Interviewer: A methionine sits in a loop of our target, a histidine kinase from the TACK group, with a lysine and an arginine close by. The target sequence, possibly a single domain, is: MSKQLTVGDIMTSPVVTVLFSDPVIAAVNKMITHDIGAVIVMMGGQPAGIITERDILKKIIMEGRDPKKTMCQDIMTKPLVTVESDTPVARALALMKEKDIRRLPVVKMGRLVGIVTEKDIIRKII

The antibody Fv facing it starts as: VH: QVQLVQSGAEVKKPGSSVKVSCKASGGNFNSYNYSWVRQAPGQGLEYLGYITPVIGTIRYNQKFKGRVTITADKSTSTAYMELSSLRSEDTAVYYCARIDYSENPAEDKLYWGQGTMVTVSS VL: DVVMTQSPLSLPVTLGQPASISCRSSQSLLDKFGNNLLYWFQQRPGQSPRRLIYKASNRFSGVPDRFSGSGSGTDFTLKISRVEAEDVGVYYCMQELGSMDTFGQGTKLEIK

The two are predicted to dock like this:
């Protein structure tokens, strides 16, 4: 029988990240320069949270906060929902639906090794 | 000064269970990977599984399906491994290990507990 | 499961001479990014294992440059260019490709 397609098979790497103590403007700059909608926030070598463009709109723009003076840890979404690299793609889609998220950081033994998006999964199965 | 201090040696009968503790110090307990490896007398290394508390990930070696439970308790900074339905071939030294990841993989650090001898005999 | 097979299982070596240890996997350890997901470990007598090599050929910090790893796909080699007395111990390869990491049987290196 053929093996199931896993998130490790379709993930992208390296993952664009910021440190938990970085100003939010650093996350915005990485979103723009890498043309991506989210960055992973790192703490102590571990993925700890995620910041999306929607987080920037809600938590910075709508609240009138200064992105140069606000830390990534102050607005990141936590706890971070992740998948192991050998997780079948179907289970990852189910998890995305259950948690109402479109991106999953991919880990191996707690190390961030990639990121997979709902769009990437759909592109691979269509 | 990372330290992993394991519980003491145990002698168990076949069919019983053992729970080994691993008390960690140094850094934020939740931030690290805690792995369990065993080594039977005169034999090689064998992975049991791991836990990464900050992201809630627990993984087990399927060889031990249903017999291994790995947990962590942040309030005591302690990881646990429980092996049930013990057999004589489970006689081994059981190690916990902590992995500190860095951005440069060459700088990753691996720390070991002192090991816990578990003897299974009738 | 990915089966890791080492040879030789016993390796007596004259001090100061080179040593070579083979590791073969039952399936390719290459990932989609071109990395060979293989580690080499050293376990000195009475000590905990330590990591020497990651991704088949990269030394961990603090590992002497007399240790080198090579190979790709299914065949890998650990070389010690000049064996020293402190190199006595058991050497393991370990794969990181499968759902759970697995070790080779070990190669016992001794000074003859």
């Amino acid at each position: 029988m053929s093996k199931q397609l896993t998130v490790g098979d379709i993930m992208t790497s390296p993952v664009v990240t910021v440190l938990f103590s970085d100003p939010v403007i650093a996350a915005v700059n990485k979103m723009i320069t890498h043309d991506i909608g989210a960055v992973i926030v790192m703490m102590g070598g571990q993925p700890a949270g995620i910041i999306t463009e929607r987080d920037i709109l809600k938590k910075i723009i709508m609240e009138g906060r200064d992105p140069k003076k606000t830390m990534c840890q102050d607005i990141m979404t936590k706890p971070l929902v992740t998948v192991e690299s050998d997780t079948p793609v179907a289970r990852a889609l189910a998890l995305m639906k259950e948690k109402d998220i479109r991106r999953l950081p991919v880990v191996k033994m707690g190390r961030l090794v990639g990121i997979v998006t709902e769009k990437d999964i759909i592109r691979k199965i269509i | 000064q990372v330290q992993l201090v394991q519980s003491g040696a145990e002698v168990k009968k076949p069919g019983s269970s053992v729970k080994v503790s691993c008390k960690a110090s140094g850094g934020n307990f939740n931030s690290y990977n805690y792995s369990w490896v065993r080594q039977a007398p005169g034999q090689g290394l064998e992975y049991l599984g791991y836990i990464t508390p900050v992201i809630g990930t627990i993984r087990y070696n399927q060889k031990f399906k249903g017999r291994v439970t790995i947990t962590a308790d942040k309030s005591t900074s302690t990881a646990y491994m429980e092996l049930s339905s013990l057999r004589s071939e489970d006689t081994a030294v059981y190690y916990c290990a902590r992995i500190d990841y860095s951005e440069n993989p060459a700088e990753d650090k691996l720390y070991w507990g002192q090991g816990t001898m578990v003897t299974v005999s009738s | 499961d990915v089966v890791m097979t080492q040879s030789p299982l016993s390796l007596p070596v004259t001090l100061g001479q080179p040593a070579s240890i083979s590791c073969r996997s039952s399936q390719s350890l290459l990932d989609k990014f071109g990395n060979n997901l293989l580690y080499w470990f050293q376990q000195r007598p009475g000590q905990s294992p330590r990591r020497l090599i990651y991704k088949a050929s990269n030394r961990f910090s603090g590992v002497p440059d007399r240790f080198s790893g090579s190979g790709s796909g299914t065949d890998f080699t650990l070389k010690i260019s000049r064996v020293e007395a402190e190199d006595v111990g058991v050497y393991y390869c370990m794969q990181e490709l499968g759902s759970m990491d697995t070790f080779g049987q070990g190669t016992k290196l001794e000074i003859k």

How do the two meet?

Designer: All structures and effects here come from a structure prediction model, and real binding may differ. Numbering is sequential along each chain; antibody residues are marked heavy or light, and the rest are the target's. The methionine, Met109, lies against heavy Tyr47, heavy Tyr50 and heavy Tyr101. Around it, salt bridges join Lys108 to light Asp101, Arg111 to heavy Asp108, and both Glu84 and Asp86 to heavy Arg59. Each mutant is compared with the parent sequence, meaning the best design so far.

Interviewer: What happens with heavy Y50F/S102G?

Designer: It gives a large predicted loss. In the parent, heavy Tyr50 hydrogen bonds to Glu84 and the Met109 backbone, while the backbone of heavy Ser102 bonds to Arg111. The mutant cannot be placed reliably on the target. Phenylalanine lacks the bonding hydroxyl and glycine may loosen CDR-H3, so either substitution could be responsible.

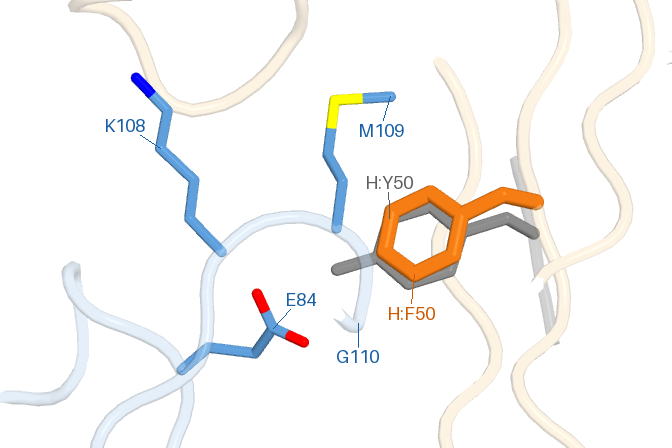
Heavy Y50F beside Glu84 and Met109, with the old side chain gray, the new one orange and target residues blue. The close-ups each come from a single predicted structure, whose polar contacts are dashed; a bond that most other predictions lack is treated as absent in the text.

Interviewer: And heavy Y50M alone?

Designer: That mutant is predicted to bind far more weakly, again with no dependable pose. Methionine is hydrophobic, but has neither a ring to lay against Met109 nor a hydroxyl for the hydrogen bonds. This suggests that the position needs more than a greasy side chain.

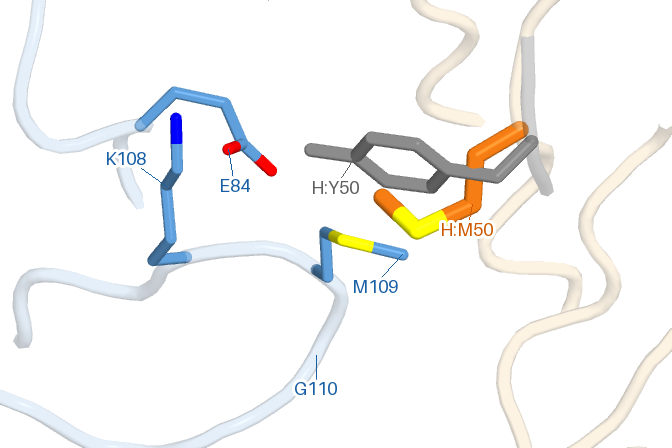
Heavy Y50M laid onto the parent's pose, near Glu84 and Met109.

Interviewer: What does light S99R do?

Designer: Predicted affinity is essentially unchanged. Light Ser99, in CDR-L3, only grazes Asp86 and Lys108. Arginine reaches far enough to rest against Asp86, but forms no salt bridge despite their opposite charges. The parent sequence keeps its serine.

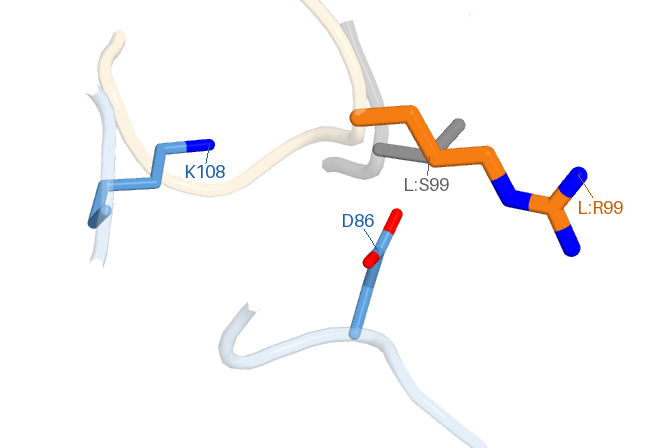
Light S99R with target residues Asp86 and Lys108.

Interviewer: How about heavy N33D with light D101R?

Designer: The modelled interaction gets much weaker. Heavy Asn33 normally hydrogen bonds to the Met109 backbone, and light Asp101 pairs with Lys108. The mutant has no trustworthy pose to inspect. Arginine could repel Lys108 or crowd the site, and aspartate cannot donate a hydrogen bond as asparagine can, but their effects cannot be separated.

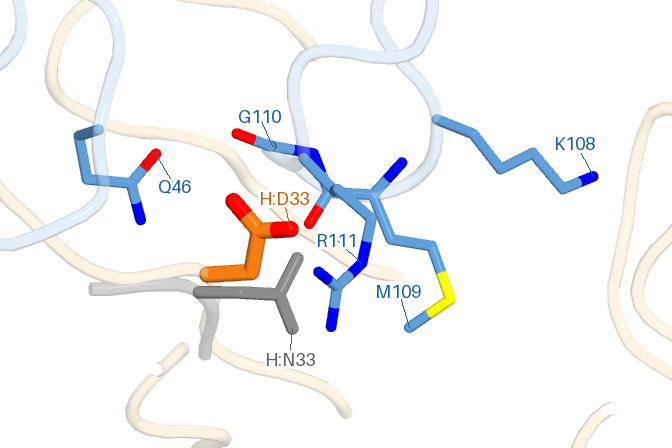
Heavy N33D laid onto the parent's pose, near Met109 and Gly110.

Interviewer: What is the prediction for heavy Y101W?

Designer: It comes out about even, so the tyrosine stays. Heavy Tyr101, in CDR-H3, hydrogen bonds to the Met109 backbone and lies along Met109, Gly110 and Arg111. Tryptophan preserves all of that except the Gly110 contact. Another large aromatic with a hydrogen bond donor apparently does the same job.

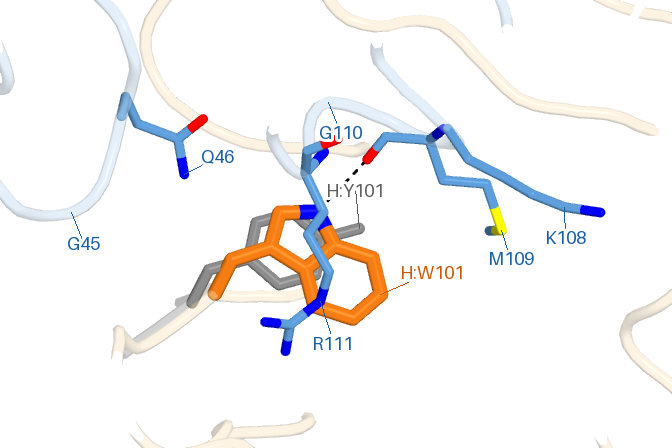
Heavy Y101W beside Met109, Gly110 and Arg111.

Interviewer: And heavy Y101V together with light G98S?

Designer: The pair is expected to hurt, and its placement on the target is uncertain. Valine is probably too short to replace the tyrosine's packing, and its side chain cannot hydrogen bond. Light Gly98 bonds to Lys108 through its backbone, whose shape serine might disturb. Neither substitution can be blamed alone.

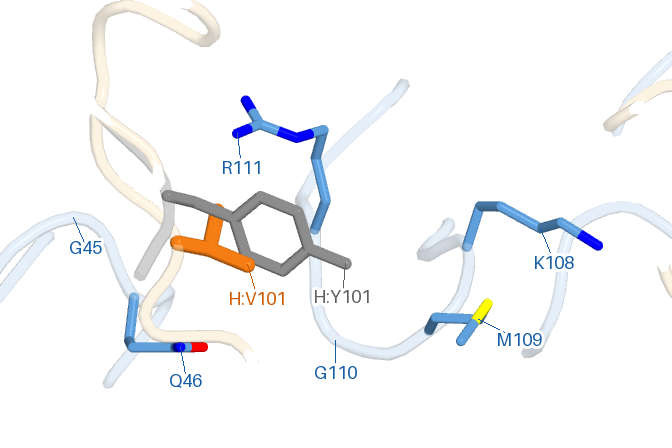
Heavy Y101V with the target stretch from Lys108 to Arg111.

Interviewer: What comes of light D101P?

Designer: Predicted affinity increases. This CDR-L3 position gives up its salt bridge to Lys108, and the proline sits against Met109 instead. Light Glu96 also gains contact with Met109, and light Leu97 adds a backbone hydrogen bond to Lys108, although heavy Tyr50 loses its bond to the Met109 backbone. Enclosing the methionine while holding the lysine with backbone groups seems to outweigh the lost charge pair. The proline joins the parent sequence.

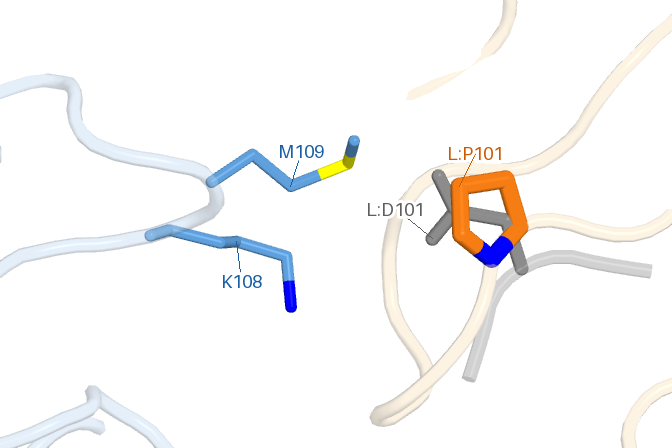
Light D101P next to Lys108 and Met109.

Interviewer: How does heavy S31I/N33V fare?

Designer: It is predicted to bind more tightly, and both substitutions carry forward. In CDR-H1, heavy Ser31 has a backbone hydrogen bond to Gln46, and heavy Asn33 bonds to the Met109 backbone. These give way to packing, with heavy Ile31 on Met43 and heavy Val33 on Gly110. Heavy Tyr50 regains its bond to Met109, while heavy Thr52 eases off Gly110. Nonpolar side chains plausibly suit a methionine and the bare backbone of a glycine, though the credit belongs to the pair.

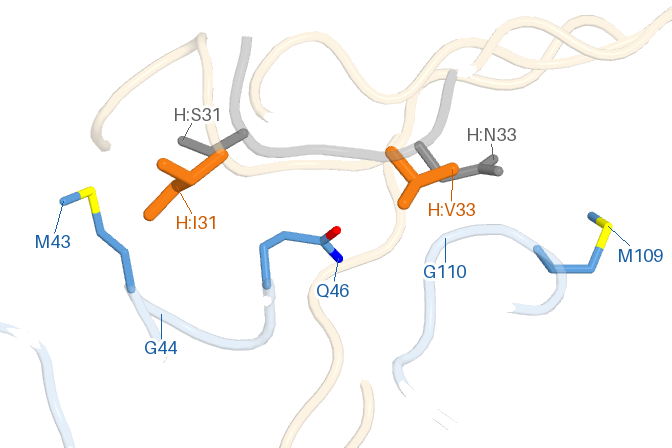
Heavy S31I/N33V with Met43, Gln46, Met109 and Gly110.

Interviewer: What about heavy Y101D/D108Q?

Designer: Predicted affinity decreases sharply. Heavy Asp101 touches only Arg111, losing the tyrosine's hydrogen bond and its hold on Met109 and Gly110. Heavy Gln108 hardly reaches Arg111, so that salt bridge goes too. Light Glu96 pairs with the arginine instead and heavy Ile31 picks up Gly44, but these apparently cannot make up for what CDR-H3 loses.

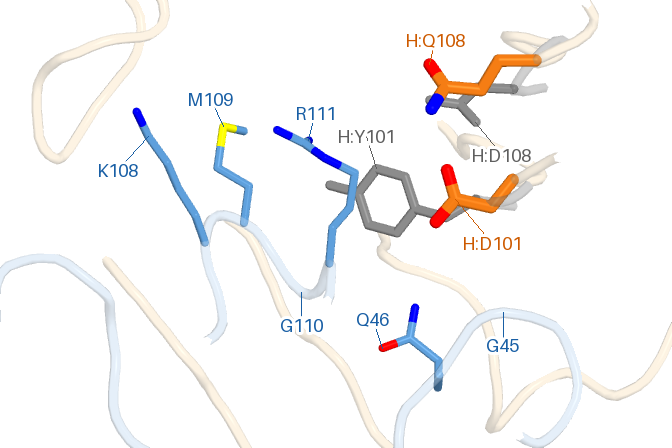
Heavy Y101D/D108Q near Met109, Gly110 and Arg111.

Interviewer: And heavy V54L/I55L?

Designer: That is a predicted gain, and the mutant becomes the parent sequence. Beforehand, in CDR-H2, heavy Val54 touches Gln46 and Ala48, and heavy Ile55 touches Pro47 and Val107. Afterwards heavy Leu54 retains only Ala48, and heavy Leu55 only Pro47. Leucine's shape may fit this largely nonpolar patch better, but the contacts do not explain the gain.

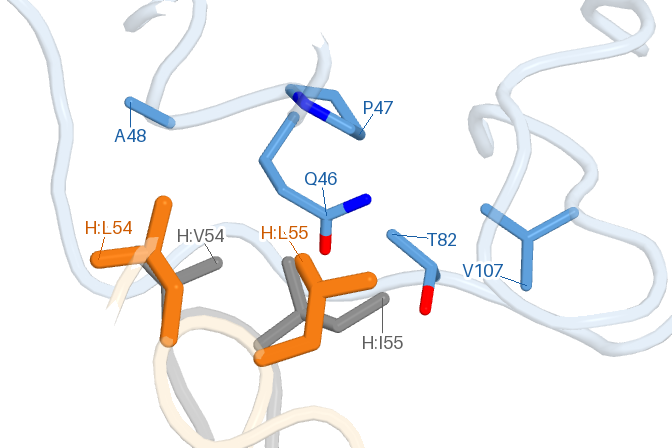
Heavy V54L/I55L beside Gln46, Pro47, Ala48 and Val107.

Interviewer: What does heavy Y101E do?

Designer: It is expected to hurt badly. Glutamate keeps contact with Arg111 but abandons Met109 and Gly110. Heavy Asp108 also loses its salt bridge to Arg111, while light Glu96 gains one and the heavy Ile31 backbone bonds to Gln46. An acid beside an arginine looks attractive, yet the variants at this position together suggest that an aromatic ring covering the loop matters more.

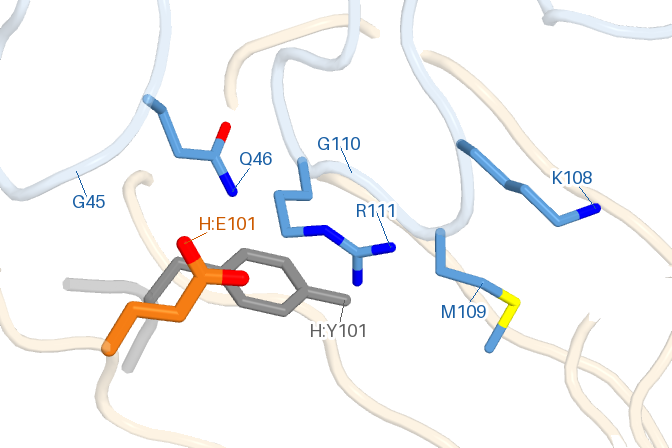
Heavy Y101E with Met109, Gly110 and Arg111.

Interviewer: How about heavy T52E with light E96D?

Designer: The result is a large predicted loss. Heavy Thr52 just brushes Gln46 and Gly110, and glutamate there brushes only Gln46. Light Asp96 keeps the backbone bond to Lys108 but lacks the longer glutamate's contact with Met109. Heavy Leu55 also comes away from Pro47. Lost packing or an unpartnered charge at the interface could each contribute.

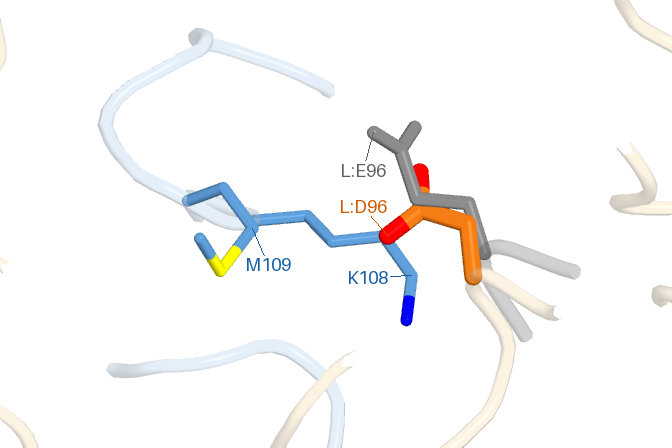
Light E96D beside Lys108 and Met109.

Interviewer: What is expected of heavy I31R?

Designer: The modelled interaction gets weaker. Arginine lies against Met43 just as isoleucine does, and light Glu96 even adds contact with Lys108, so the contacts offer no clear cause. Perhaps a compact nonpolar side chain suits Met43 better than a flexible, charged one.

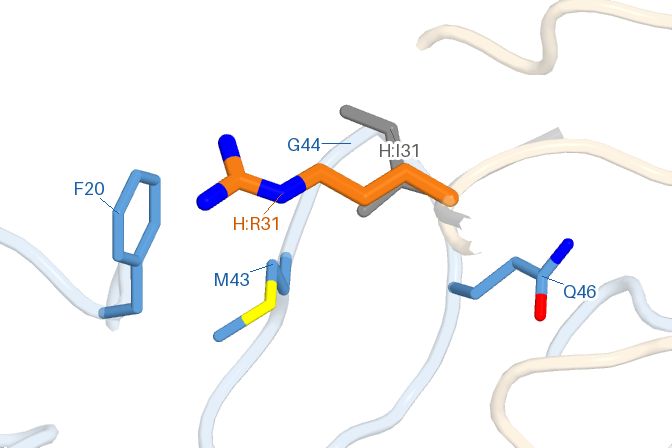
Heavy I31R among Phe20, Met43, Gly44 and Gln46.

Interviewer: And heavy Y32A/L55M?

Designer: Predicted binding stays about level, and the parent sequence stands. Heavy Tyr32 only skims Gln46, as does alanine. Heavy Met55 keeps the leucine's contact with Pro47 and adds Val107 and Gly110, while heavy Leu54 reaches Met43. The extra contacts bring no net benefit, though opposing effects of the substitutions could be cancelling.

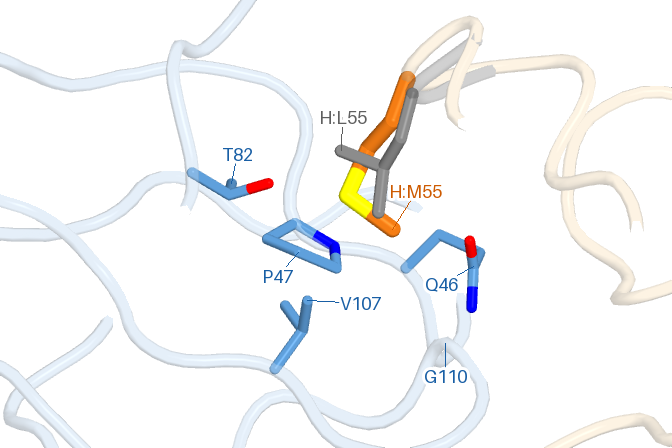
Heavy L55M with Pro47, Val107 and Gly110.

Interviewer: Which design is best overall?

Designer: The one combining light D101P with heavy S31I/N33V/V54L/I55L. It is predicted to bind far more tightly than the start, and its interface is modelled with confidence. Its sequence is: VH: QVQLVQSGAEVKKPGSSVKVSCKASGGNFNIYVYSWVRQAPGQGLEYLGYITPLLGTIRYNQKFKGRVTITADKSTSTAYMELSSLRSEDTAVYYCARIDYSENPAEDKLYWGQGTMVTVSS VL: DVVMTQSPLSLPVTLGQPASISCRSSQSLLDKFGNNLLYWFQQRPGQSPRRLIYKASNRFSGVPDRFSGSGSGTDFTLKISRVEAEDVGVYYCMQELGSMPTFGQGTKLEIK

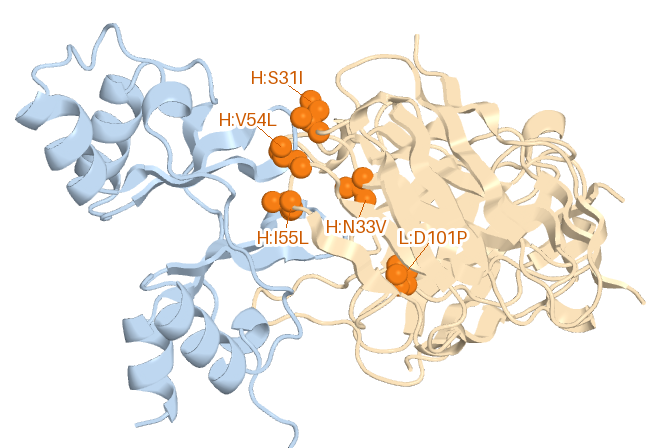
The whole final complex, with the target pale blue, the antibody pale orange and side chains that differ from the start as orange spheres.

Interviewer: So what does this target want from a binder?

Designer: The predictions favor enclosing Met109, here with heavy Tyr47, heavy Tyr50, heavy Tyr101, light Glu96 and light Pro101. They prefer tyrosine at heavy position 50, where it also bonds to Glu84, and a large aromatic hydrogen bond donor, tyrosine or tryptophan, at heavy position 101. Alongside, they favor aliphatic side chains, judged mostly in pairs: heavy Ile31 on Met43, heavy Val33 on Gly110, heavy Leu54 on Ala48 and heavy Leu55 on Pro47.

The best model holds Lys108 with the CDR-L3 backbone and pairs Arg111 with heavy Asp108. It also keeps heavy Arg59 on Glu84 and Asp86, light Lys32 on Asp9 and Met11, and light Phe33 on Met11 and Ser13, though no mutant tests those three antibody positions.

The predictions argue against removing the ring at heavy position 50, putting an acid at heavy position 101, or placing arginine at heavy position 31. Although the site is rich in charges, no mutant that introduces a new one is expected to help; the models favor close packing around the methionine loop.